# Side-chain swaps in an antibody against halobacterial thioredoxin

The target is thioredoxin from Halobacteria, a small redox protein.

Target sequence: MSESEFVTDEPIHVESVEHFQELVDRDGVVLVDFYADWCGPCKMLEPIVENIAADTDAVVLKVDTEELGQLSAAYQVQSIPNVVFFADGEPKKRVVGMRGEEVLRSVVEELSS

Starting antibody Fv: VH: QVQLQESGPGLVKPSETLSLTCTVSGFSVSLASWHWVRQAPGKGLEWLGVILPNARTTYNTPFTSRLTISVDTSKNQFSLKLSSVTAADTAVYYCARIRVYQDPHWGQGTLVTVSS VL: EIVLTQSPDFQSVTPKEKVTITCRASQSVSSYLHWYQQKPDQSPKLLIKHASTLASGIPSRFSGSGSGTDFTLTINSLEAEDAATYYCQQLYSFPYTFGQGTKLEIK

This is the structural model for those sequences.
Amino acid sequence: MSESEFVTDEPIHVESVEHFQELVDRDGVVLVDFYADWCGPCKMLEPIVENIAADTDAVVLKVDTEELGQLSAAYQVQSIPNVVFFADGEPKKRVVGMRGEEVLRSVVEELSS
Amino acid sequence: QVQLQESGPGLVKPSETLSLTCTVSGFSVSLASWHWVRQAPGKGLEWLGVILPNARTTYNTPFTSRLTISVDTSKNQFSLKLSSVTAADTAVYYCARIRVYQDPHWGQGTLVTVSS
Amino acid sequence: EIVLTQSPDFQSVTPKEKVTITCRASQSVSSYLHWYQQKPDQSPKLLIKHASTLASGIPSRFSGSGSGTDFTLTINSLEAEDAATYYCQQLYSFPYTFGQGTKLEIK
Repeated sequence: MSESEFVTDEPIHVESVEHFQELVDRDGVVLVDFYADWCGPCKMLEPIVENIAADTDAVVLKVDTEELGQLSAAYQVQSIPNVVFFADGEPKKRVVGMRGEEVLRSVVEELSS
Repeated sequence: QVQLQESGPGLVKPSETLSLTCTVSGFSVSLASWHWVRQAPGKGLEWLGVILPNARTTYNTPFTSRLTISVDTSKNQFSLKLSSVTAADTAVYYCARIRVYQDPHWGQGTLVTVSS
Repeated sequence: EIVLTQSPDFQSVTPKEKVTITCRASQSVSSYLHWYQQKPDQSPKLLIKHASTLASGIPSRFSGSGSGTDFTLTINSLEAEDAATYYCQQLYSFPYTFGQGTKLEIK
């Protein structure tokens, strides 16, 4: 059964640990954006990850670290913004801090090949 | 279910310190950011400040010298202290959890009157 | 500090009409803007979050639009119960400032 049923052109806001596990356990690339509402650089990253969700087959998840602190702990998120890339259900790459769209897109392209 | 409730004296004398507590139920106070907002009678809403999970605070510019926001994790509360009050500080005070993508939680508000 | 200016300050409106309230930010707030309704002696009630997303339990006659500096709250068919004061709030950067408010009354 393909996990691509949840492919969308917008980021998905993760509601629970169970929801997260269902979304990352899929074929293809999942970009996970760990953020908090008070984080200025996280807000600057938002249009970038929105573009990636709209323009690529990657599924983009947003994880609010104030709601889902145990996910932050599980993936050793010690600072935000923090982006973890999954491929075929496994974490493969991490980008810490504010980075340009081309950096994030290149990771998506690398993991899609 | 998250609920917020303000408490404290409804009357404060000029030059004294206004002190309010917000009791949080249904959620650990240490895990989120918490806000204070006020509204003078017949006036608009005014954001006062926030305390973050790491205990860092940010205060609105007019209040930076008078305002202290703190957390008491043992009581699951956060509080506001506003020093050197005047009649201009008479307002309804709200505690709130304000979020971008999710609905906020607001306390019911408590009126504090500054009068001699 | 980001200043939010609402228009109009006050409006008297006939039921069933369309109402438009604007909020203009002094600098871009992207889509980090909420709309609240407040009735006398009540806490603010969220109507619209993140510029255009309808809050839980809010009737579909309310809608929000805009990004950057110019935002609009629309009530498509005003009901008597919509008489209230409306506020925009930006959440782009601290301090999380509010607009000055727009009071709607029913004729």

The site on the target spans loop residues H13, V14, E15, D37, W38, E66, E67 and L68, strand residues Y35, K62 and D64, and helix residues K43 and E46. Antibody residues are marked heavy or light, and numbering runs sequentially along each chain. All structures are computer models, and the effects on binding are predicted from them, not measured.

## Heavy R97->I and light Y96->D

What do isoleucine in CDR-H3 and aspartate in CDR-L3 do to the starting design?

Result: The modelled interaction gets much weaker. Heavy R97 forms a salt bridge with target E67, which isoleucine cannot replace, and light Y96 hydrogen-bonds to the backbone of target D37. The candidate has no reliable pose, and either swap could be responsible.

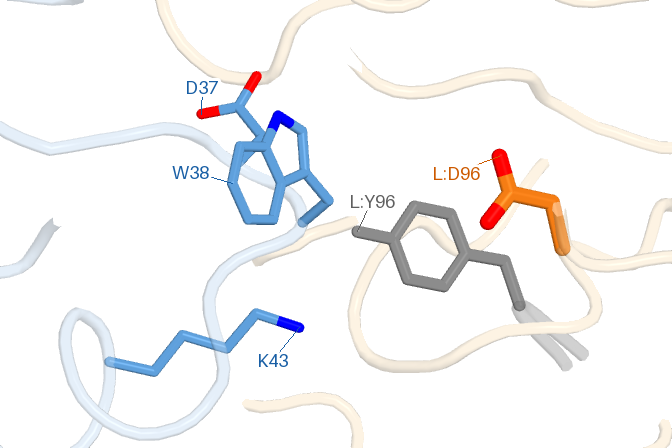
Light Y96->D near target D37, W38 and K43, with the old side chain gray, the new one orange and the target's residues blue. In every panel, a dashed line is a polar contact in that particular model; a bond that most other predictions lack is treated as absent in the text.

## Heavy L31->K and light L91->E

What if leucines in CDR-H1 and CDR-L3 become charged?

Result: The pair greatly weakens the modelled interaction. Heavy L31 only grazes target E66, while light L91 hydrogen-bonds to target K43 through its backbone. The candidate cannot be placed confidently, and these contacts do not explain the loss.

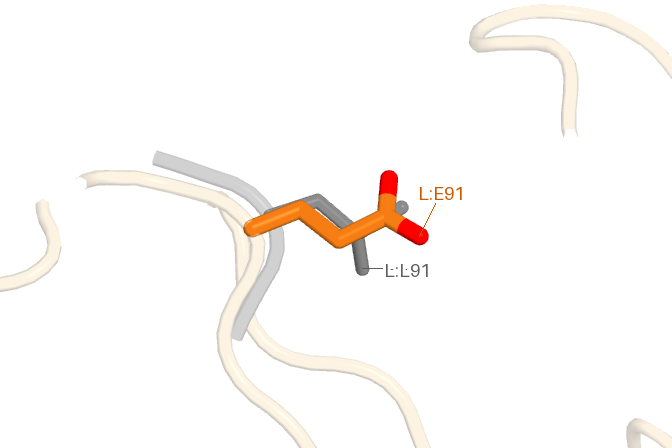
Light L91->E laid onto the earlier pose, with no target residue close enough to draw.

## Heavy Y101->D and light L91->I

How does aspartate in CDR-H3 fare alongside isoleucine in CDR-L3?

Result: The modelled interaction is far weaker, with no dependable pose. Heavy Y101 rests against target H13 and Y35 and hydrogen-bonds to E46. Aspartate would trade that ring for a negative charge near target acids, though the light swap may also contribute.

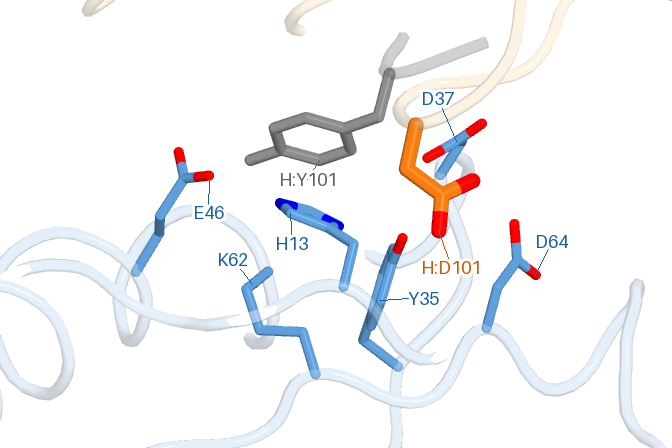
Heavy Y101->D laid onto the earlier pose, near target H13, Y35 and E46.

## Heavy R99->K and heavy Q102->R

What comes of placing lysine and arginine at these CDR-H3 positions?

Result: The modelled interaction gets much stronger, and this candidate becomes the running best. Where heavy R99 bridges to target E67, lysine forms salt bridges with D37, D64 and E66 while lying against E67. Its compact charged tip seems to suit this acidic cluster.

Heavy Q102 scarcely reaches target E67, whereas arginine packs against it, pairs with its charge and hydrogen-bonds to the backbone of target V14. Light L91 loses its bond to target K43. The swaps arrive together, so neither earns sole credit.

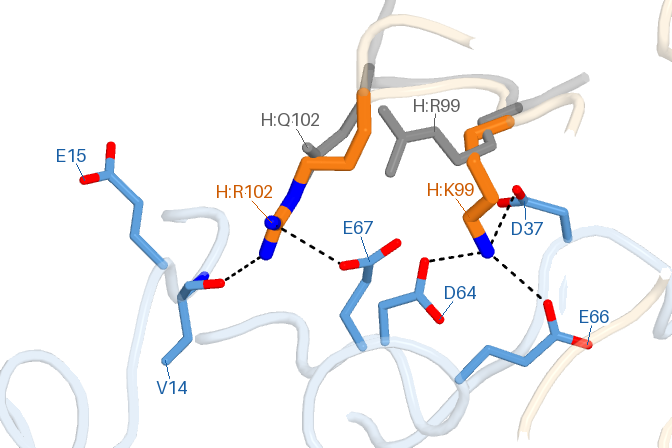
Heavy R99->K and Q102->R with target V14, D37, D64, E66 and E67.

## Heavy S33->L

What happens when this CDR-H1 serine becomes leucine?

Result: A much weaker modelled interaction follows. Heavy S33 hydrogen-bonds to target E66 through both backbone and side chain. Leucine lacks the hydroxyl and may crowd the glutamate, although its placement is uncertain.

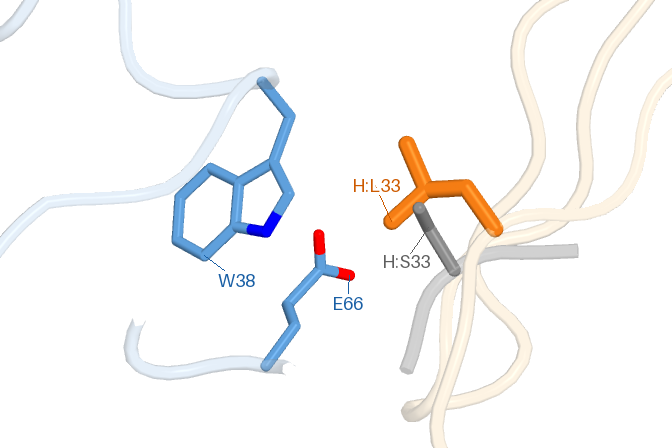
Heavy S33->L beside target W38 and E66.

## Heavy K99->H

How does histidine compare with lysine in CDR-H3?

Result: It leaves the modelled interaction far weaker. No trustworthy pose emerges, but histidine is shorter and mostly neutral, so it probably cannot maintain the salt bridges to target D37, D64 and E66.

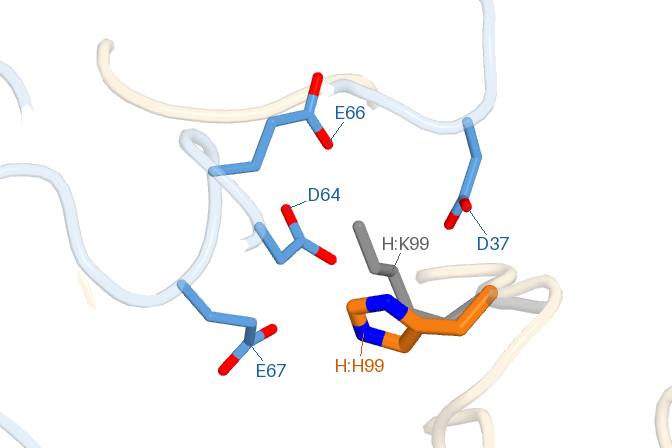
Heavy K99->H among target D37, D64, E66 and E67.

## Heavy K99->D

And aspartate at the same position?

Result: The modelled interaction weakens sharply. The pose is unresolved, but a negative charge would likely repel the target acids that lysine pairs with.

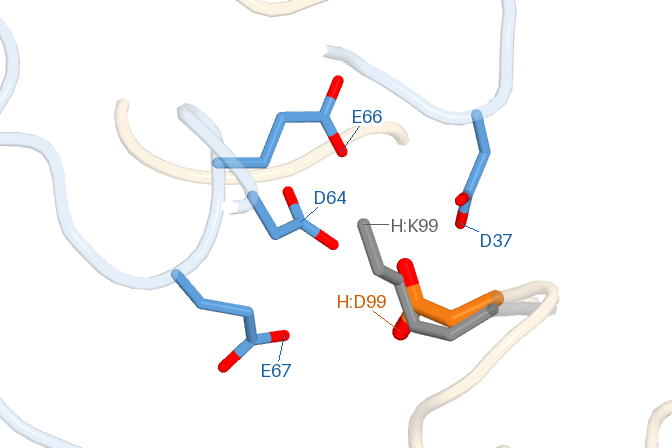
Heavy K99->D laid onto the earlier pose, among target D37, D64, E66 and E67.

## Heavy L52->M and heavy K99->D

What if methionine in CDR-H2 accompanies that aspartate?

Result: Again the modelled interaction is much weaker, without a settled pose. In the running best, heavy L52 lies against target W38. Aspartate alone already causes a large loss, so little can be learned about methionine.

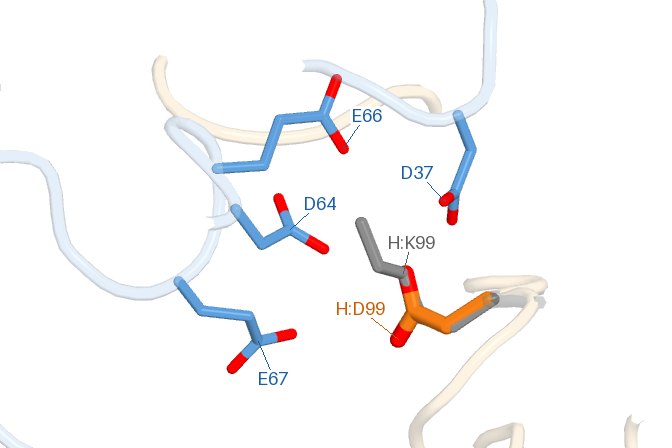
Heavy K99->D laid onto the earlier pose, facing target D37, D64, E66 and E67.

## Heavy R97->P and heavy I98->V

What do proline and valine do as CDR-H3 neighbors?

Result: Together they make the modelled interaction far weaker. Heavy R97 bridges to target E67 and hydrogen-bonds to the E66 backbone, while heavy I98 only brushes target D37. Proline removes the charge and could bend the loop, but no reliable structure confirms this, and valine's share is unknown.

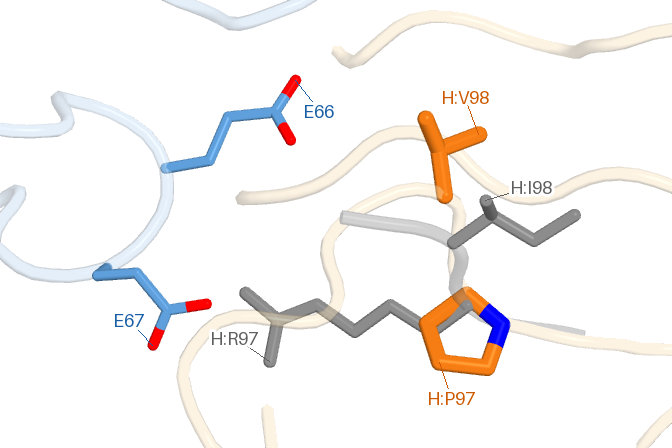
Heavy R97->P and I98->V laid onto the earlier pose, near target E66 and E67.

## Light Y32->D

What follows when this CDR-L1 tyrosine becomes aspartate?

Result: The modelled interaction gets stronger, and the swap joins the running best. Tyrosine leans on target K43 and E46 and hydrogen-bonds to E46. Aspartate instead forms a salt bridge with K43, which apparently outweighs sitting near the like charge of E46. The backbone hydrogen bond to target K43 also shifts from light Y92 to light L91.

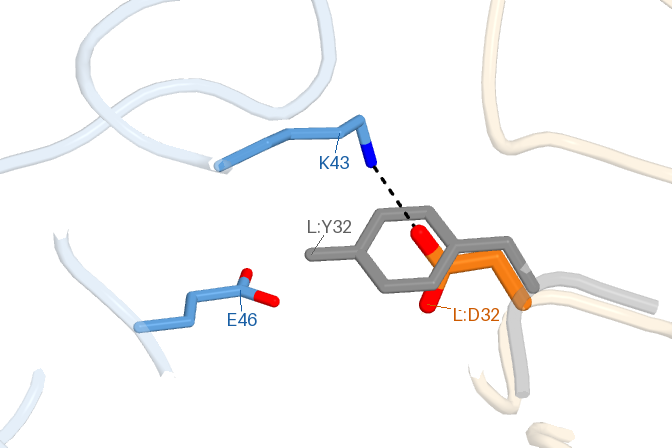
Light Y32->D with target K43 and E46.

## Heavy S33->T and light F94->L

How do threonine in CDR-H1 and leucine in CDR-L3 fare?

Result: This candidate's modelled interaction is weaker. Threonine keeps serine's hydrogen bonds to target E66, but leucine loses the phenylalanine's packing against target W38. Light Y96 gains a bond to the backbone of target D37. The missing ring is a plausible cause, though it is not tested alone.

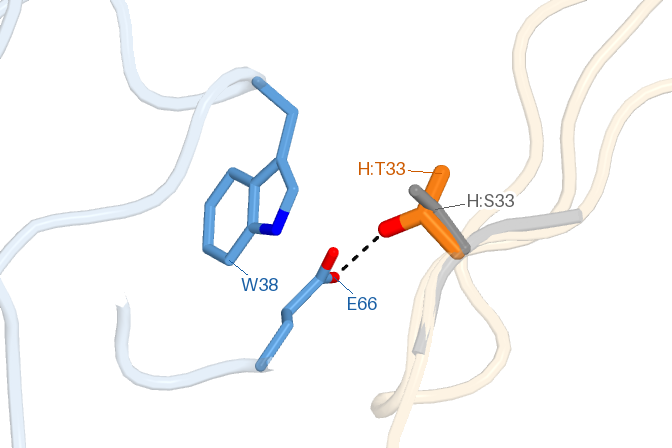
Heavy S33->T beside target W38 and E66.

## Heavy I98->L and heavy R102->Q

What if CDR-H3 takes a leucine and returns to its original glutamine?

Result: The modelled interaction is about unchanged, and neither swap is kept. Leucine, like isoleucine, hardly meets target D37. Glutamine still rests on target E67 but lacks the salt bridge and the bond to V14. Those contacts may therefore matter little, unless leucine compensates.

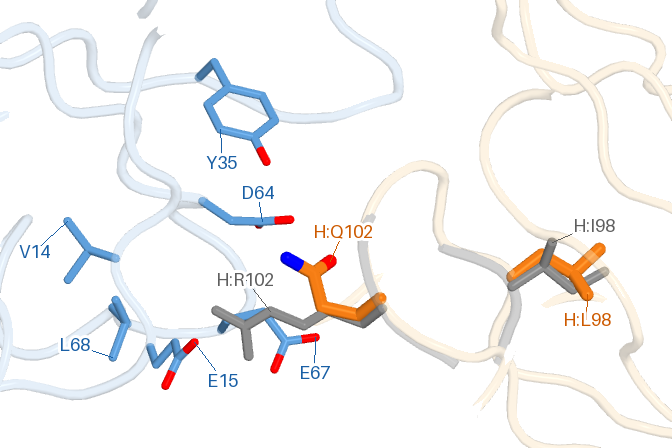
Heavy R102->Q and I98->L near target V14, Y35, D64 and E67.

## Heavy Y101->G

What is the effect of glycine at this CDR-H3 position?

Result: The modelled interaction becomes much weaker. In the running best, the tyrosine packs against target H13, Y35 and K62, whereas glycine makes no lasting contact. Heavy P53 also loses its packing with target E66, and heavy R97 and K99 lose their salt bridge and packing, respectively, with target E67. The ring may thus help steady the wider interface.

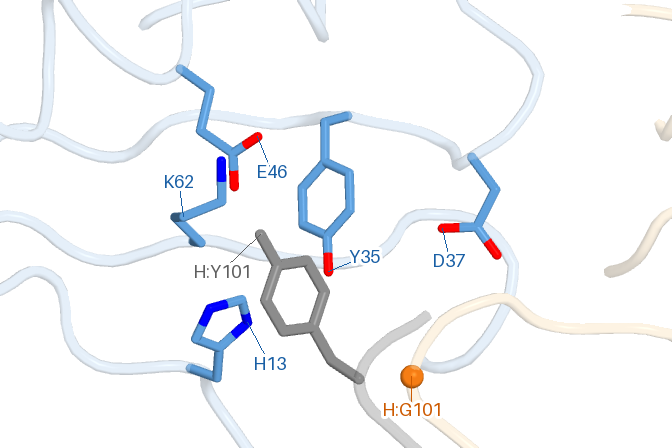
Heavy Y101->G with target H13, Y35 and K62.

## Heavy A32->G and heavy R102->G

What about glycines in both CDR-H1 and CDR-H3?

Result: They weaken the modelled interaction. The packing of heavy A32 against target E66 fades to a faint touch, and the contacts of heavy R102 with target V14 and E67 disappear. Lost packing or looser loops could explain this, at either position.

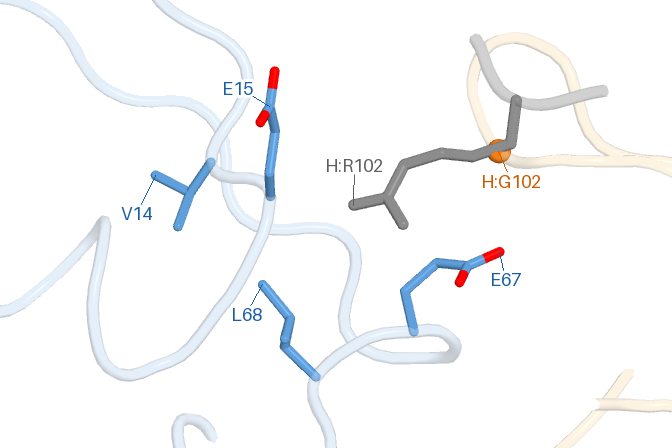
Heavy R102->G near target V14, E15, E67 and L68.

## Heavy K99->E and heavy R102->Q

How do glutamate and glutamine serve in CDR-H3?

Result: The modelled interaction ends up far weaker, and the pose is uncertain. Both swaps remove positive charges that pair with target acids. Glutamate facing target D37, D64 and E66 is the likelier cause, given the effect of aspartate there.

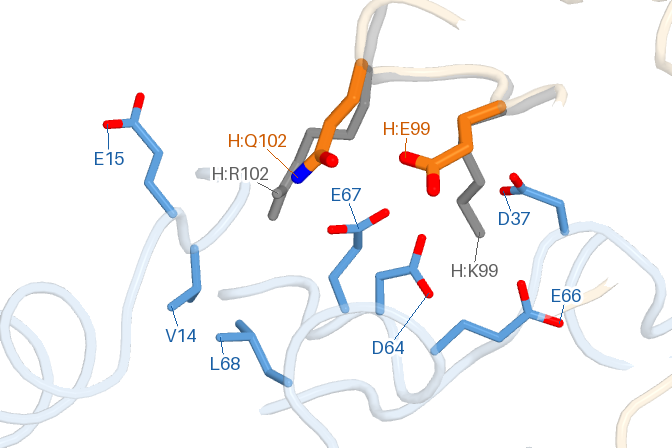
Heavy K99->E and R102->Q laid onto the earlier pose, near target D37, D64, E66 and E67.

## Heavy F27->K and heavy A32->L

What happens with lysine and leucine in CDR-H1?

Result: A stronger modelled interaction makes this candidate the running best. Heavy F27 only skims target E66, whereas lysine forms a salt bridge with E67. Leucine packs against target E66 as alanine does, and heavy R97 gains a salt bridge to that residue. Better charge matching may explain the gain, but the swaps are not separated.

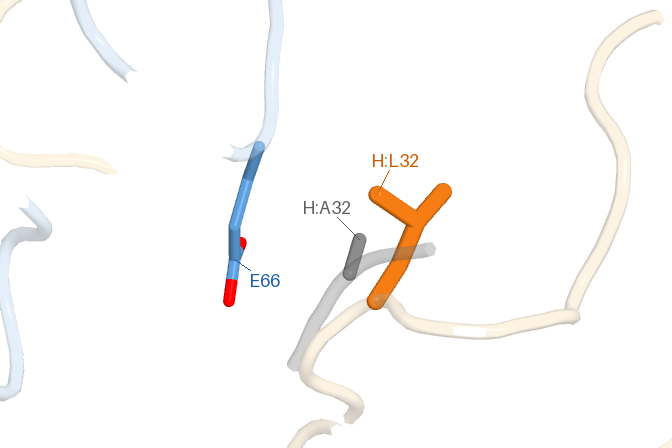
Heavy A32->L beside target E66.

## Heavy K99->L and heavy R102->Q

What do leucine and glutamine do at these CDR-H3 positions?

Result: The modelled interaction gets much weaker, with no convincing pose. Neither residue can form the salt bridges of its predecessor. Leucine would probably leave target D37 and D64 beside a nonpolar group, although glutamine may share in the loss.

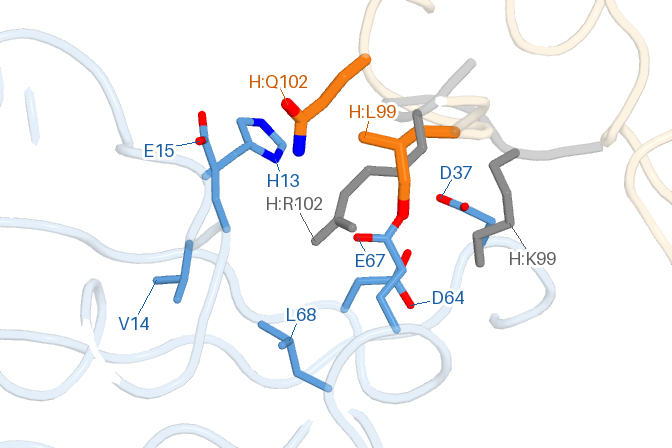
Heavy K99->L and R102->Q near target V14, D37, D64 and E67.

## The swaps carried forward

The overall best design carries heavy F27->K, A32->L, R99->K and Q102->R, plus light Y32->D. Its interface is confidently predicted, and its modelled interaction is much stronger than at the start.

Final sequence: VH: QVQLQESGPGLVKPSETLSLTCTVSGKSVSLLSWHWVRQAPGKGLEWLGVILPNARTTYNTPFTSRLTISVDTSKNQFSLKLSSVTAADTAVYYCARIKVYRDPHWGQGTLVTVSS VL: EIVLTQSPDFQSVTPKEKVTITCRASQSVSSDLHWYQQKPDQSPKLLIKHASTLASGIPSRFSGSGSGTDFTLTINSLEAEDAATYYCQQLYSFPYTFGQGTKLEIK

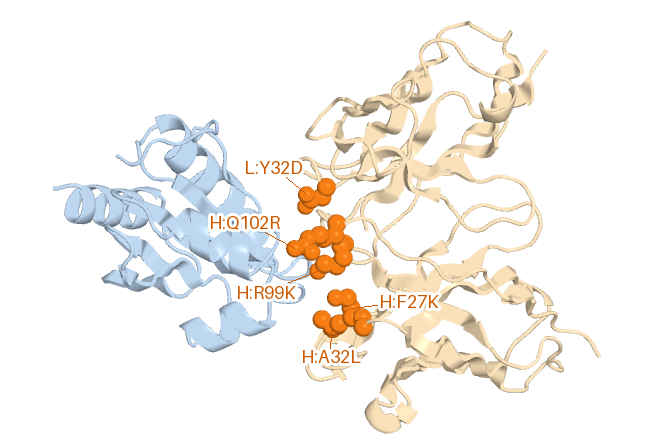
The final complex, with the target pale blue, the antibody pale orange and the changed side chains as orange spheres.

## What does this target want from a binder?

The predictions favor positive charge facing target D37, D64, E66 and E67. Lysine at heavy 99 is the clearest case, supported by heavy R97 and K27, while arginine at heavy 102 appears less essential. Opposite target K43, they favor aspartate at light 32.

Around these charges, the favored designs keep tyrosine at heavy 101 against target H13 and Y35, and a small hydroxyl side chain at heavy 33 bonded to target E66. Nonpolar heavy L32 also lies against E66, while heavy L52 and light F94 cover target W38.

The predictions argue against acidic or neutral residues at heavy 99, leucine at heavy 33 and glycine at heavy 101. Replacing heavy R97 or light F94 also looks risky, though that evidence comes only from paired swaps.